The target is the small subunit of NAD(P)H nitrite reductase from Dermacoccus, or possibly one domain of it. Its site combines hydrophobic patches on strands and loops with an arginine on a helix, and the binder is a helical miniprotein of 63 residues.

Target sequence: MSRPSTSTESTSNVSVSNAPDLEGWTRACDADRLVPERAVAALAPDGAQVAVVRTADGRLFAVGHHDPYALANVIARGVVGTRTVADETASEKTGQEATGQERVVDVIQSPLYKQAFDLATGEDVEDRSVSLGTWAVRERDGVIELGERTSEAGHPERTTR

Starting binder: SEEAERLALKFIRLQRQLDDLVFANGGQYDHDEAEDLERRIDETQLEFYGADPQAALAAKAQQ

Modelled complex:
Amino acid sequence: MSRPSTSTESTSNVSVSNAPDLEGWTRACDADRLVPERAVAALAPDGAQVAVVRTADGRLFAVGHHDPYALANVIARGVVGTRTVADETASEKTGQEATGQERVVDVIQSPLYKQAFDLATGEDVEDRSVSLGTWAVRERDGVIELGERTSEAGHPERTTR
Amino acid sequence: SEEAERLALKFIRLQRQLDDLVFANGGQYDHDEAEDLERRIDETQLEFYGADPQAALAAKAQQ
Repeated sequence: MSRPSTSTESTSNVSVSNAPDLEGWTRACDADRLVPERAVAALAPDGAQVAVVRTADGRLFAVGHHDPYALANVIARGVVGTRTVADETASEKTGQEATGQERVVDVIQSPLYKQAFDLATGEDVEDRSVSLGTWAVRERDGVIELGERTSEAGHPERTTR
Repeated sequence: SEEAERLALKFIRLQRQLDDLVFANGGQYDHDEAEDLERRIDETQLEFYGADPQAALAAKAQQ
């Protein structure tokens, strides 16, 4: 029971390509529309609004579009870039490495607030209890597609029950 | 700043209007109206950065 009715319903509307295909993926956008250091909002197969991000070097990430601080779906309007963070993890490689080590993480910064979210984990780089969530994303045949959720969102002040 | 706060709320309100237009009702929408909302959102964001210099500095717009 599939919906192959694209020829009838596409009379100048950009509608309804949000339904998952037979493999469980939804169309986000044409790949050439998502240029480096930009993001677009799209619906994932689970119905969530997702910010799909292409980094400067062309890698794709998908994080939640809902900004847990602004309580609004605005993350895709944020600033794509990188943040240099201190590497304080003793298990990072060795405990013998100099403490002056830094690592560069890909981020998207809120368009309204100063929080930046790690594109790989969805987490606020300064508060890992807060996360946008993450989704599977791929580029196939010139189209960017969204798949299943790969991590859950977390909100400020929601770690207590 | 009251001006920055007002602009942030306007930005959020416009974004919610765009969401209602684009993602409600199966995704059928007037794309000219959506383009107009997107322009107004972009303009509001620029005004917000003008009203909140700390937000502009955080975006590395220092020069």

Nothing here is measured in an experiment: structures and binding effects alike are computed.

At the start, the binder's first helix sets Phe11 against target Val74, Arg77, Pro111 and Leu112, and Phe23 against target Leu43 and Gln49. Its second helix meets target Arg77 through Ile41 and Asp42. Each candidate makes changes to the best design so far and is compared with it. Residues belong to the binder unless marked as the target's.

## Candidate 1

What does Phe11→Leu + Gln54→Tyr do?

Prediction: It scores far below the starting design. Leucine removes the ring that lies against target Val74, Arg77, Pro111 and Leu112, while Gln54 only grazes target Lys114. The lost ring is the likelier cause, but the new complex is too uncertain to inspect.

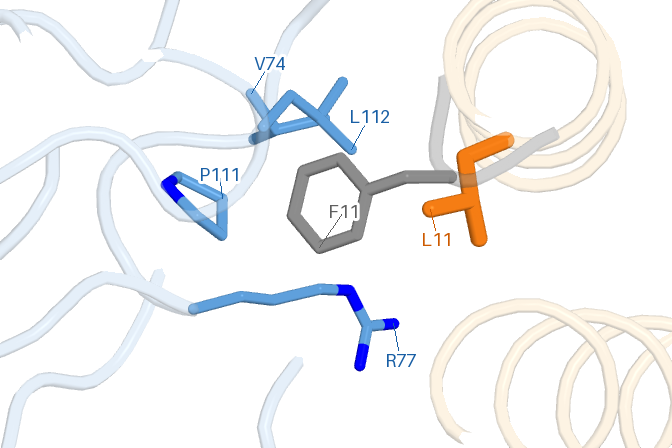
Phe11→Leu beside target Val74, Arg77, Pro111 and Leu112, with the old side chain gray, the new one orange and target residues blue. Dashes in these pictures mark polar contacts in a single prediction; only those that persist from model to model count as bonds in the text.

## Candidate 2

How does Glu38→Asp + Gln62→Leu fare?

Prediction: Predicted binding is stronger, and both changes are kept. The shorter Asp38 turns a glancing contact with target Arg77 into a salt bridge. In helix 3, previously unengaged position 62 now nestles against target Val79, Val107 and Gln109, with a backbone-to-backbone hydrogen bond to target Thr82. The binder shifts, and Asp19 loses its hydrogen bond to target Asn73.

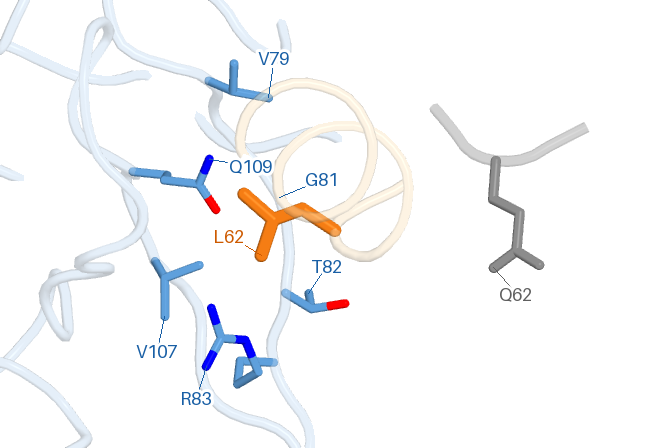
Gln62→Leu near target Val79, Thr82, Val107 and Gln109, with the old binder overlaid on the new pose.

## Candidate 3

What comes of Phe48→Tyr + Ala58→Ser?

Prediction: The pair is predicted to be neutral and is not adopted. Tyr48 keeps the ring contact with target Leu112 and adds a hydrogen bond to its backbone. Ser58 trades contact with target Lys114 for a hydrogen bond to target Gln109. The new bonds may only repay the cost of taking hydroxyls out of water.

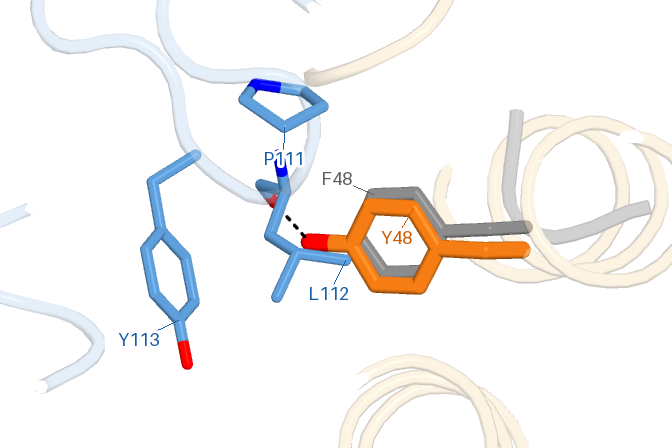
Phe48→Tyr beside target Pro111, Leu112 and Tyr113.

## Candidate 4

What about Ile41→Met + Tyr49→Phe, both in helix 2?

Prediction: This scores below the best design so far. Met41 still rests on target Arg77, but Phe49 lacks the hydroxyl that bonds to the backbone of target Pro111. Gln15 also loses its hydrogen bond to target Arg77, and either loss could contribute.

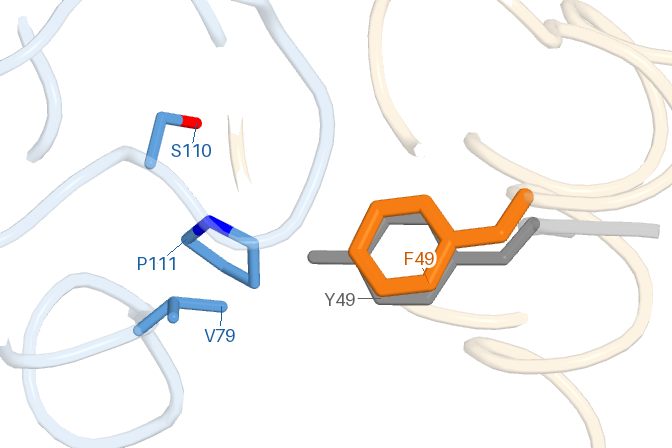
Tyr49→Phe near target Val79, Ser110 and Pro111.

## Candidate 5

Where does Phe23→Val + Ile41→Trp land?

Prediction: Far below the best design so far, with no reliable placement on the target. Valine may be too short to replace the ring against target Leu43 and Gln49, and tryptophan may crowd target Arg77 where isoleucine fits.

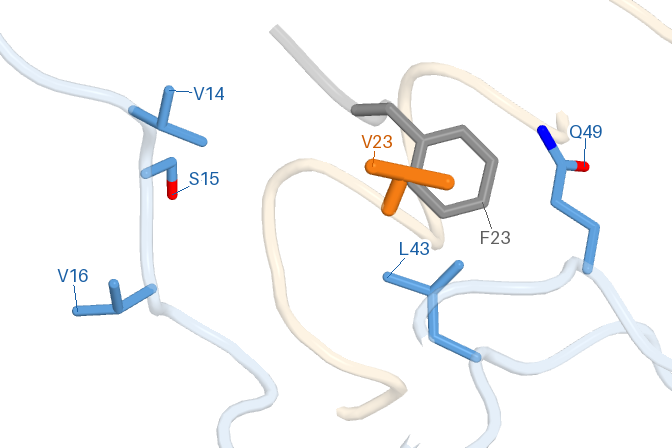
Phe23→Val near target Val14, Leu43 and Gln49.

## Candidate 6

What is the effect of Ile41→Asp + Ala61→Leu?

Prediction: Predicted binding is much weaker, and no dependable complex emerges. Ala61 has no lasting target contact, whereas Ile41 lies against target Arg77. An acid might seem a natural partner for arginine, but this position may need nonpolar bulk instead.

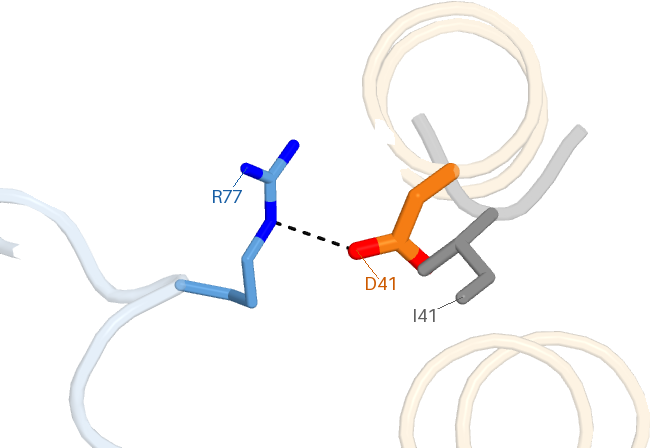
Ile41→Asp beside target Arg77.

## Candidate 7

How does Gln15→Ile + Asp38→Lys compare?

Prediction: It is predicted to be deleterious. Ile15 keeps contact with target Val74 but cannot hydrogen-bond to target Arg77. Lys38 gives up the salt bridge to that arginine and merely brushes target Ser12. Asp19 regains its bond to target Asn73, apparently too little compensation.

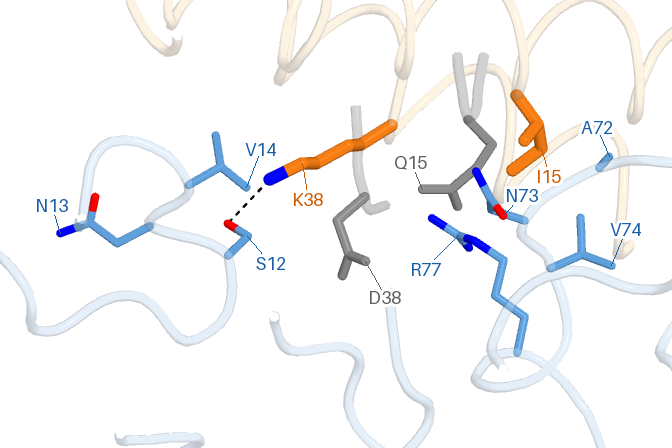
Gln15→Ile + Asp38→Lys near target Ser12, Val74 and Arg77.

## Candidate 8

What happens with Phe11→Met + Gln15→Leu?

Prediction: Modelled binding is weaker. Of the ring's partners, Met11 retains only target Leu112. Leu15 touches target Val74 and Arg77 without glutamine's hydrogen bond, and Ala8 parts from target Leu112. Hydrophobicity alone seems insufficient here.

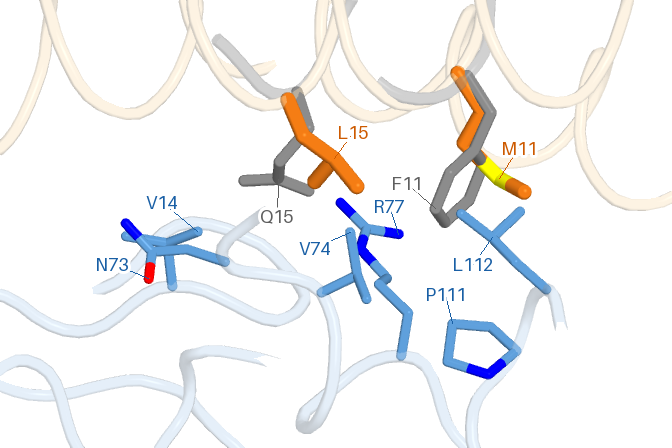
Phe11→Met + Gln15→Leu beside target Val74, Arg77, Pro111 and Leu112.

## Candidate 9

What does Asp19→Asn + Gln28→Phe do?

Prediction: Predicted binding is much stronger, and both changes carry forward. Where Asp19 only skims the surface, Asn19 hydrogen-bonds to target Gln49 and the backbone of target Asn73, and Phe23 gains contact with target Ala42. An amide can donate hydrogen bonds as well as accept them, which may explain the gain. Loop position 28 makes no stable contact before or after, though an indirect contribution remains possible.

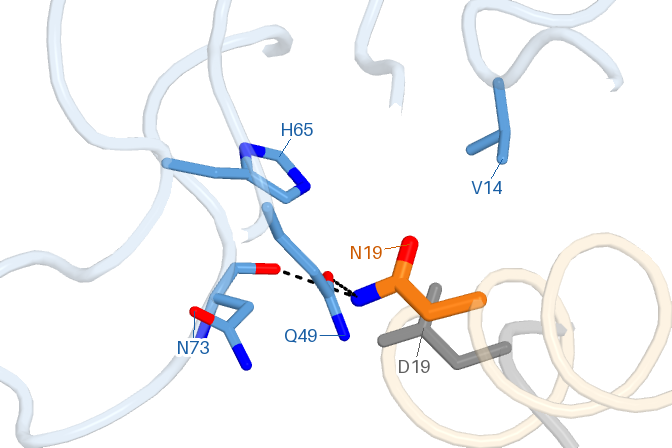
Asp19→Asn among target Val14, Gln49, His65 and Asn73.

## Candidate 10

How does Val22→Leu + Gln45→Tyr fare?

Prediction: It scores below the best design so far. Leu22 loses valine's fit against target Val14, Ser15 and Val16. Tyr45 exchanges a hydrogen bond to the backbone of target Arg77 for contact with target Pro111. The binder moves, gaining a backbone bond between Gly26 and target Asn18 but taking Leu18 and Phe23 off target Val14, probably a poor trade.

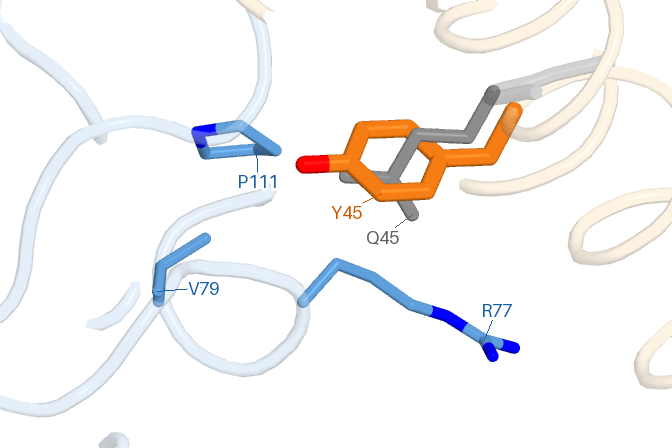
Gln45→Tyr near target Arg77, Val79 and Pro111.

## Candidate 11

What follows from Asn19→Asp + Leu62→Gln, which restores two starting residues?

Prediction: The pair is predicted to be strongly deleterious. Asp19 bonds to target Asn73 but no longer to target Gln49, and Phe23 leaves target Ala41 and Ala42. Gln62 still touches target Val79 and Gln109, so the contacts point more toward position 19.

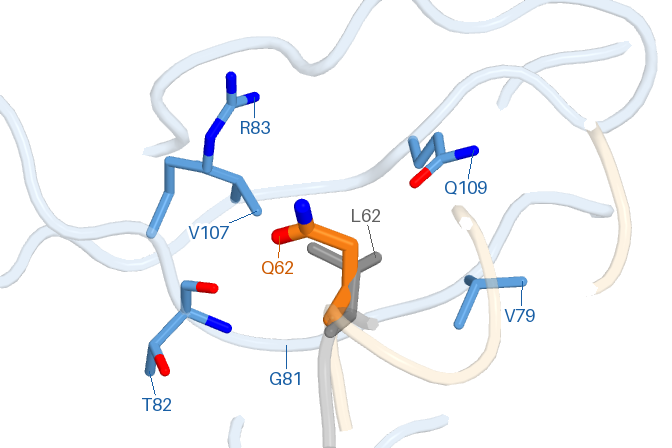
Leu62→Gln beside target Val79, Val107 and Gln109.

## Candidate 12

And what of Asn19→Asp + Val22→Ile?

Prediction: Computed binding is weaker. The bond to target Gln49 again disappears, as do Phe23's contacts with target Ala41 and Ala42. Ile22, though larger than valine, only grazes target Val14 and Val16. Arg16 gains a bond to the backbone of target Leu71, seemingly without offsetting these losses.

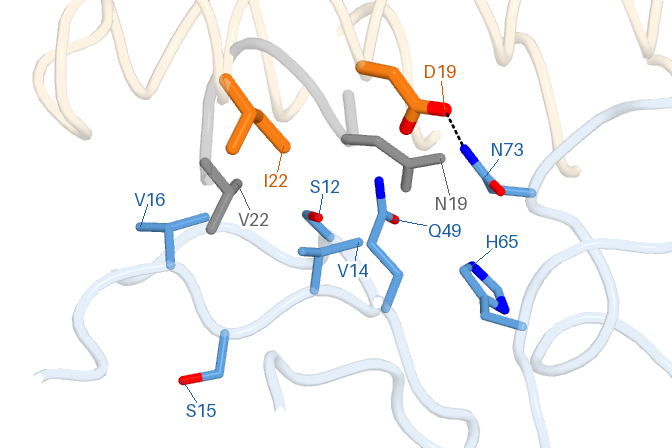
Asn19→Asp + Val22→Ile near target Val14, Val16, Gln49 and Asn73.

## Candidate 13

Where does Asn19→Phe + Asp38→Lys land?

Prediction: It scores far below the best design so far, and its position on the target is unresolved. Phenylalanine cannot reproduce the amide's hydrogen bonds, and lysine puts a positive charge where aspartate pairs with target Arg77. Either could be responsible.

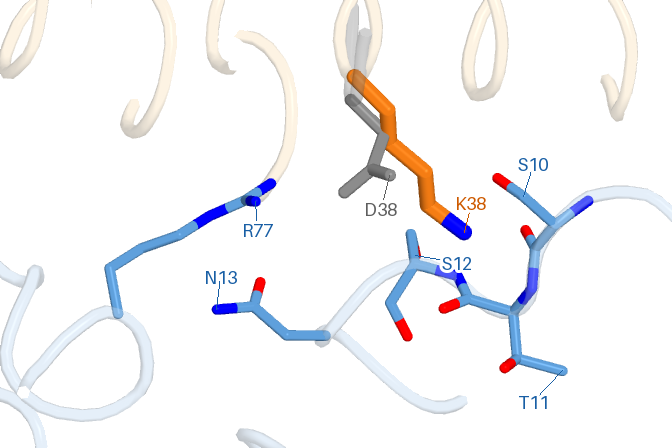
Asp38→Lys near target Ser12, Asn13 and Arg77, with the candidate overlaid on the earlier pose.

## Candidate 14

What comes of Ala8→Val + Phe23→Asn?

Prediction: Predicted binding is much weaker. Val8 touches target Leu112 as alanine does. Phe23, however, spans target Val14, Ala41, Ala42, Leu43 and Gln49, of which Asn23 keeps only Leu43. The binder shifts and loses contacts at Leu18, Val22 and Asp38, suggesting that the ring anchors this end.

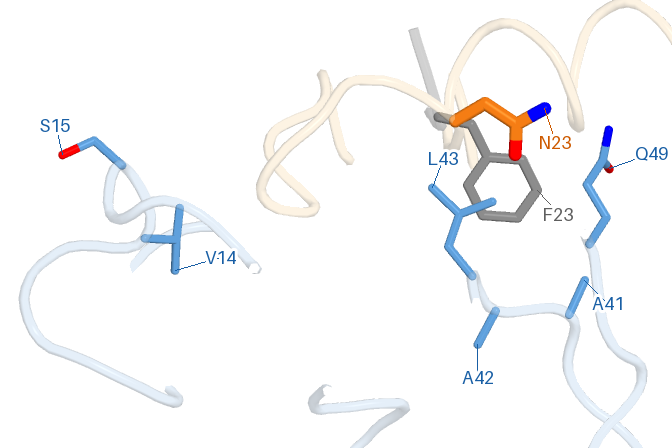
Phe23→Asn among target Val14, Ala41, Ala42, Leu43 and Gln49.

## Candidate 15

How does Arg16→Ser + Gln45→His compare?

Prediction: It scores above the best design so far and takes its place. Gln45 bonds to the backbone of target Arg77; His45 instead lies against target Pro111 and bonds to its backbone, while Tyr49 loses its own bond there. A compact ring that both packs and bonds may suit this spot. Position 16 has no persistent contact either way, so its share is unclear.

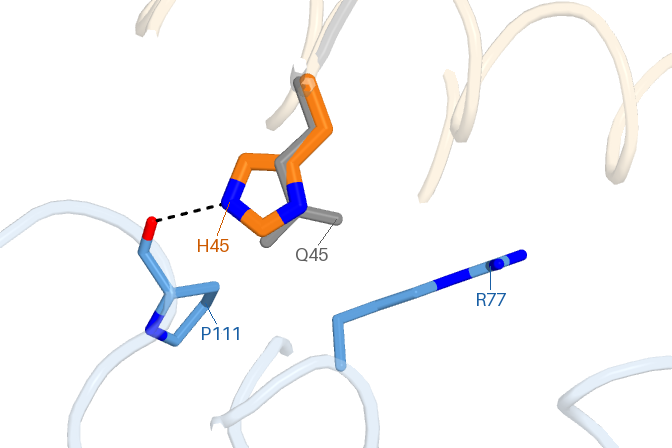
Gln45→His beside target Arg77 and Pro111.

## Candidate 16

What happens with Phe11→Leu + Phe23→Val?

Prediction: This is predicted to be highly deleterious, with no trustworthy bound arrangement. Helix 1 loses both its rings, and the smaller side chains probably underfill the patches around target Leu112 and Leu43.

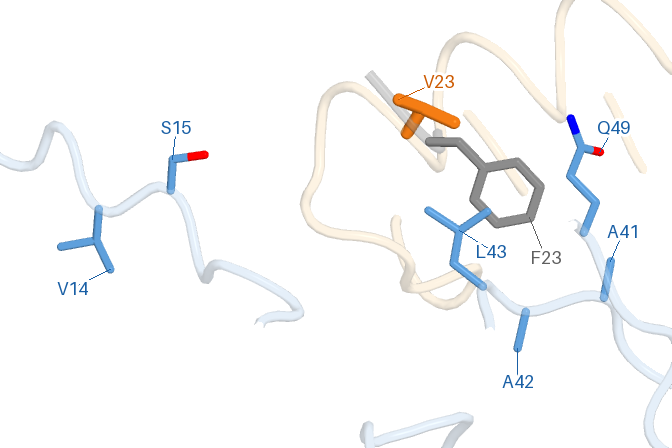
Phe23→Val near target Ala41, Ala42, Leu43 and Gln49.

## Candidate 17

What is the effect of Val22→Ile + Ile41→Asp?

Prediction: Expected binding is far weaker, and the binder cannot be placed reliably. Both changes appear in earlier lower-scoring pairs. Together they may disturb the fit at target Val14 to Val16 and remove nonpolar support from target Arg77.

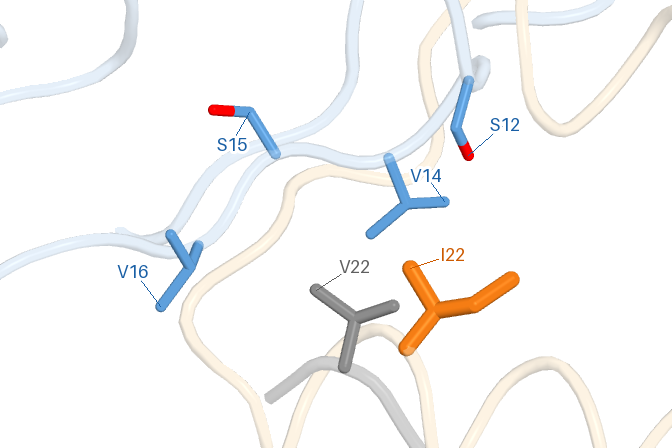
Val22→Ile near target Val14, Ser15 and Val16, with the candidate superimposed on the earlier pose.

## Candidate 18

What about Phe11→Asp + Gln63→Trp?

Prediction: The candidate scores far below the best design so far, and its contacts are too uncertain to read. A charge in Phe11's largely hydrophobic seat is probably costly. Tryptophan also adds bulk at the chain's end, where Gln63 meets target Val79.

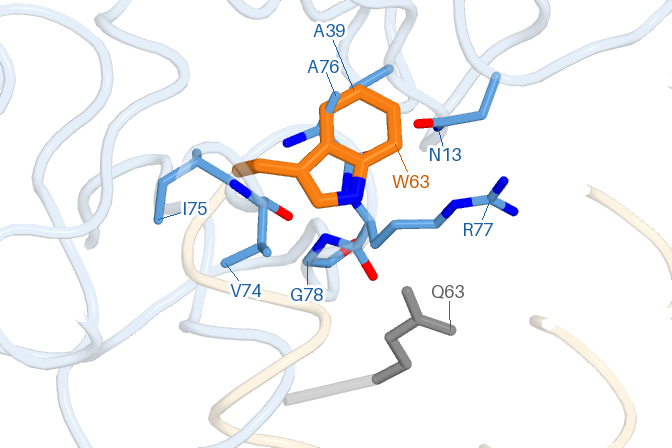
Gln63→Trp near target Val74, Arg77 and Gly78, with the candidate overlaid on the earlier pose.

## Candidate 19

How does Asn19→Asp + Asp42→Asn fare?

Prediction: Predicted binding is weaker. Asn19 by now bonds to target Gln49, His65 and Asn73, and aspartate retains only the histidine. Asn42 reduces a salt bridge with target Arg77 to a hydrogen bond. The binder also shifts, drawing Leu18 and Val22 off target Val14.

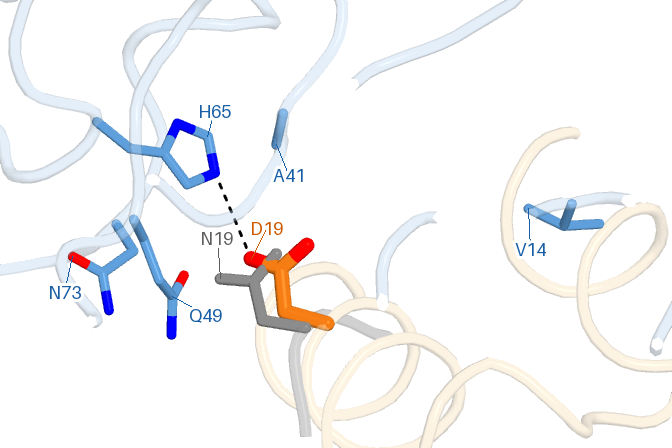
Asn19→Asp among target Gln49, His65 and Asn73.

## What this target wants

The best design overall is candidate 15, which scores far above the start. It carries Arg16→Ser + Asp19→Asn + Gln28→Phe + Glu38→Asp + Gln45→His + Gln62→Leu.

Final binder: SEEAERLALKFIRLQSQLNDLVFANGGFYDHDEAEDLDRRIDETHLEFYGADPQAALAAKALQ

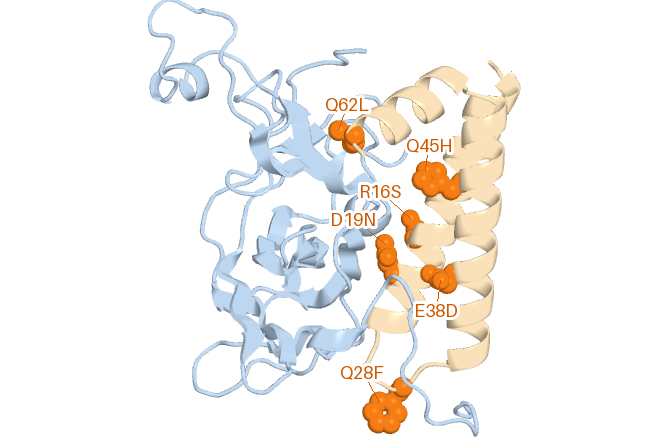
The final complex, with the target pale blue, the binder pale orange and side chains that differ from the start as orange spheres.

Because the changes come in pairs, preferences at single positions are inferences. On helix 1, the predictions favor two aromatic anchors: Phe11 against target Val74, Arg77, Pro111 and Leu112, and Phe23 across the patch around target Leu43. Between them, they favor neutral amides, with Gln15 bonding to target Arg77 and Asn19 to target Gln49, His65 and Asn73. Leu18 and a compact Val22 hold the target loop at Val14.

On helix 2, they favor surrounding target Arg77 with acidic Asp38 and Asp42 and nonpolar Ile41, while His45 meets target Pro111 and Phe48 meets target Leu112. Helix 3 adds hydrophobic Leu62 against target Val79 and Val107.

The predictions disfavor pairs that remove either aromatic anchor, put aspartate at 19 or 41, reverse the charge at 38, enlarge Val22, or trade the amides at 15 and 19 for hydrophobic side chains.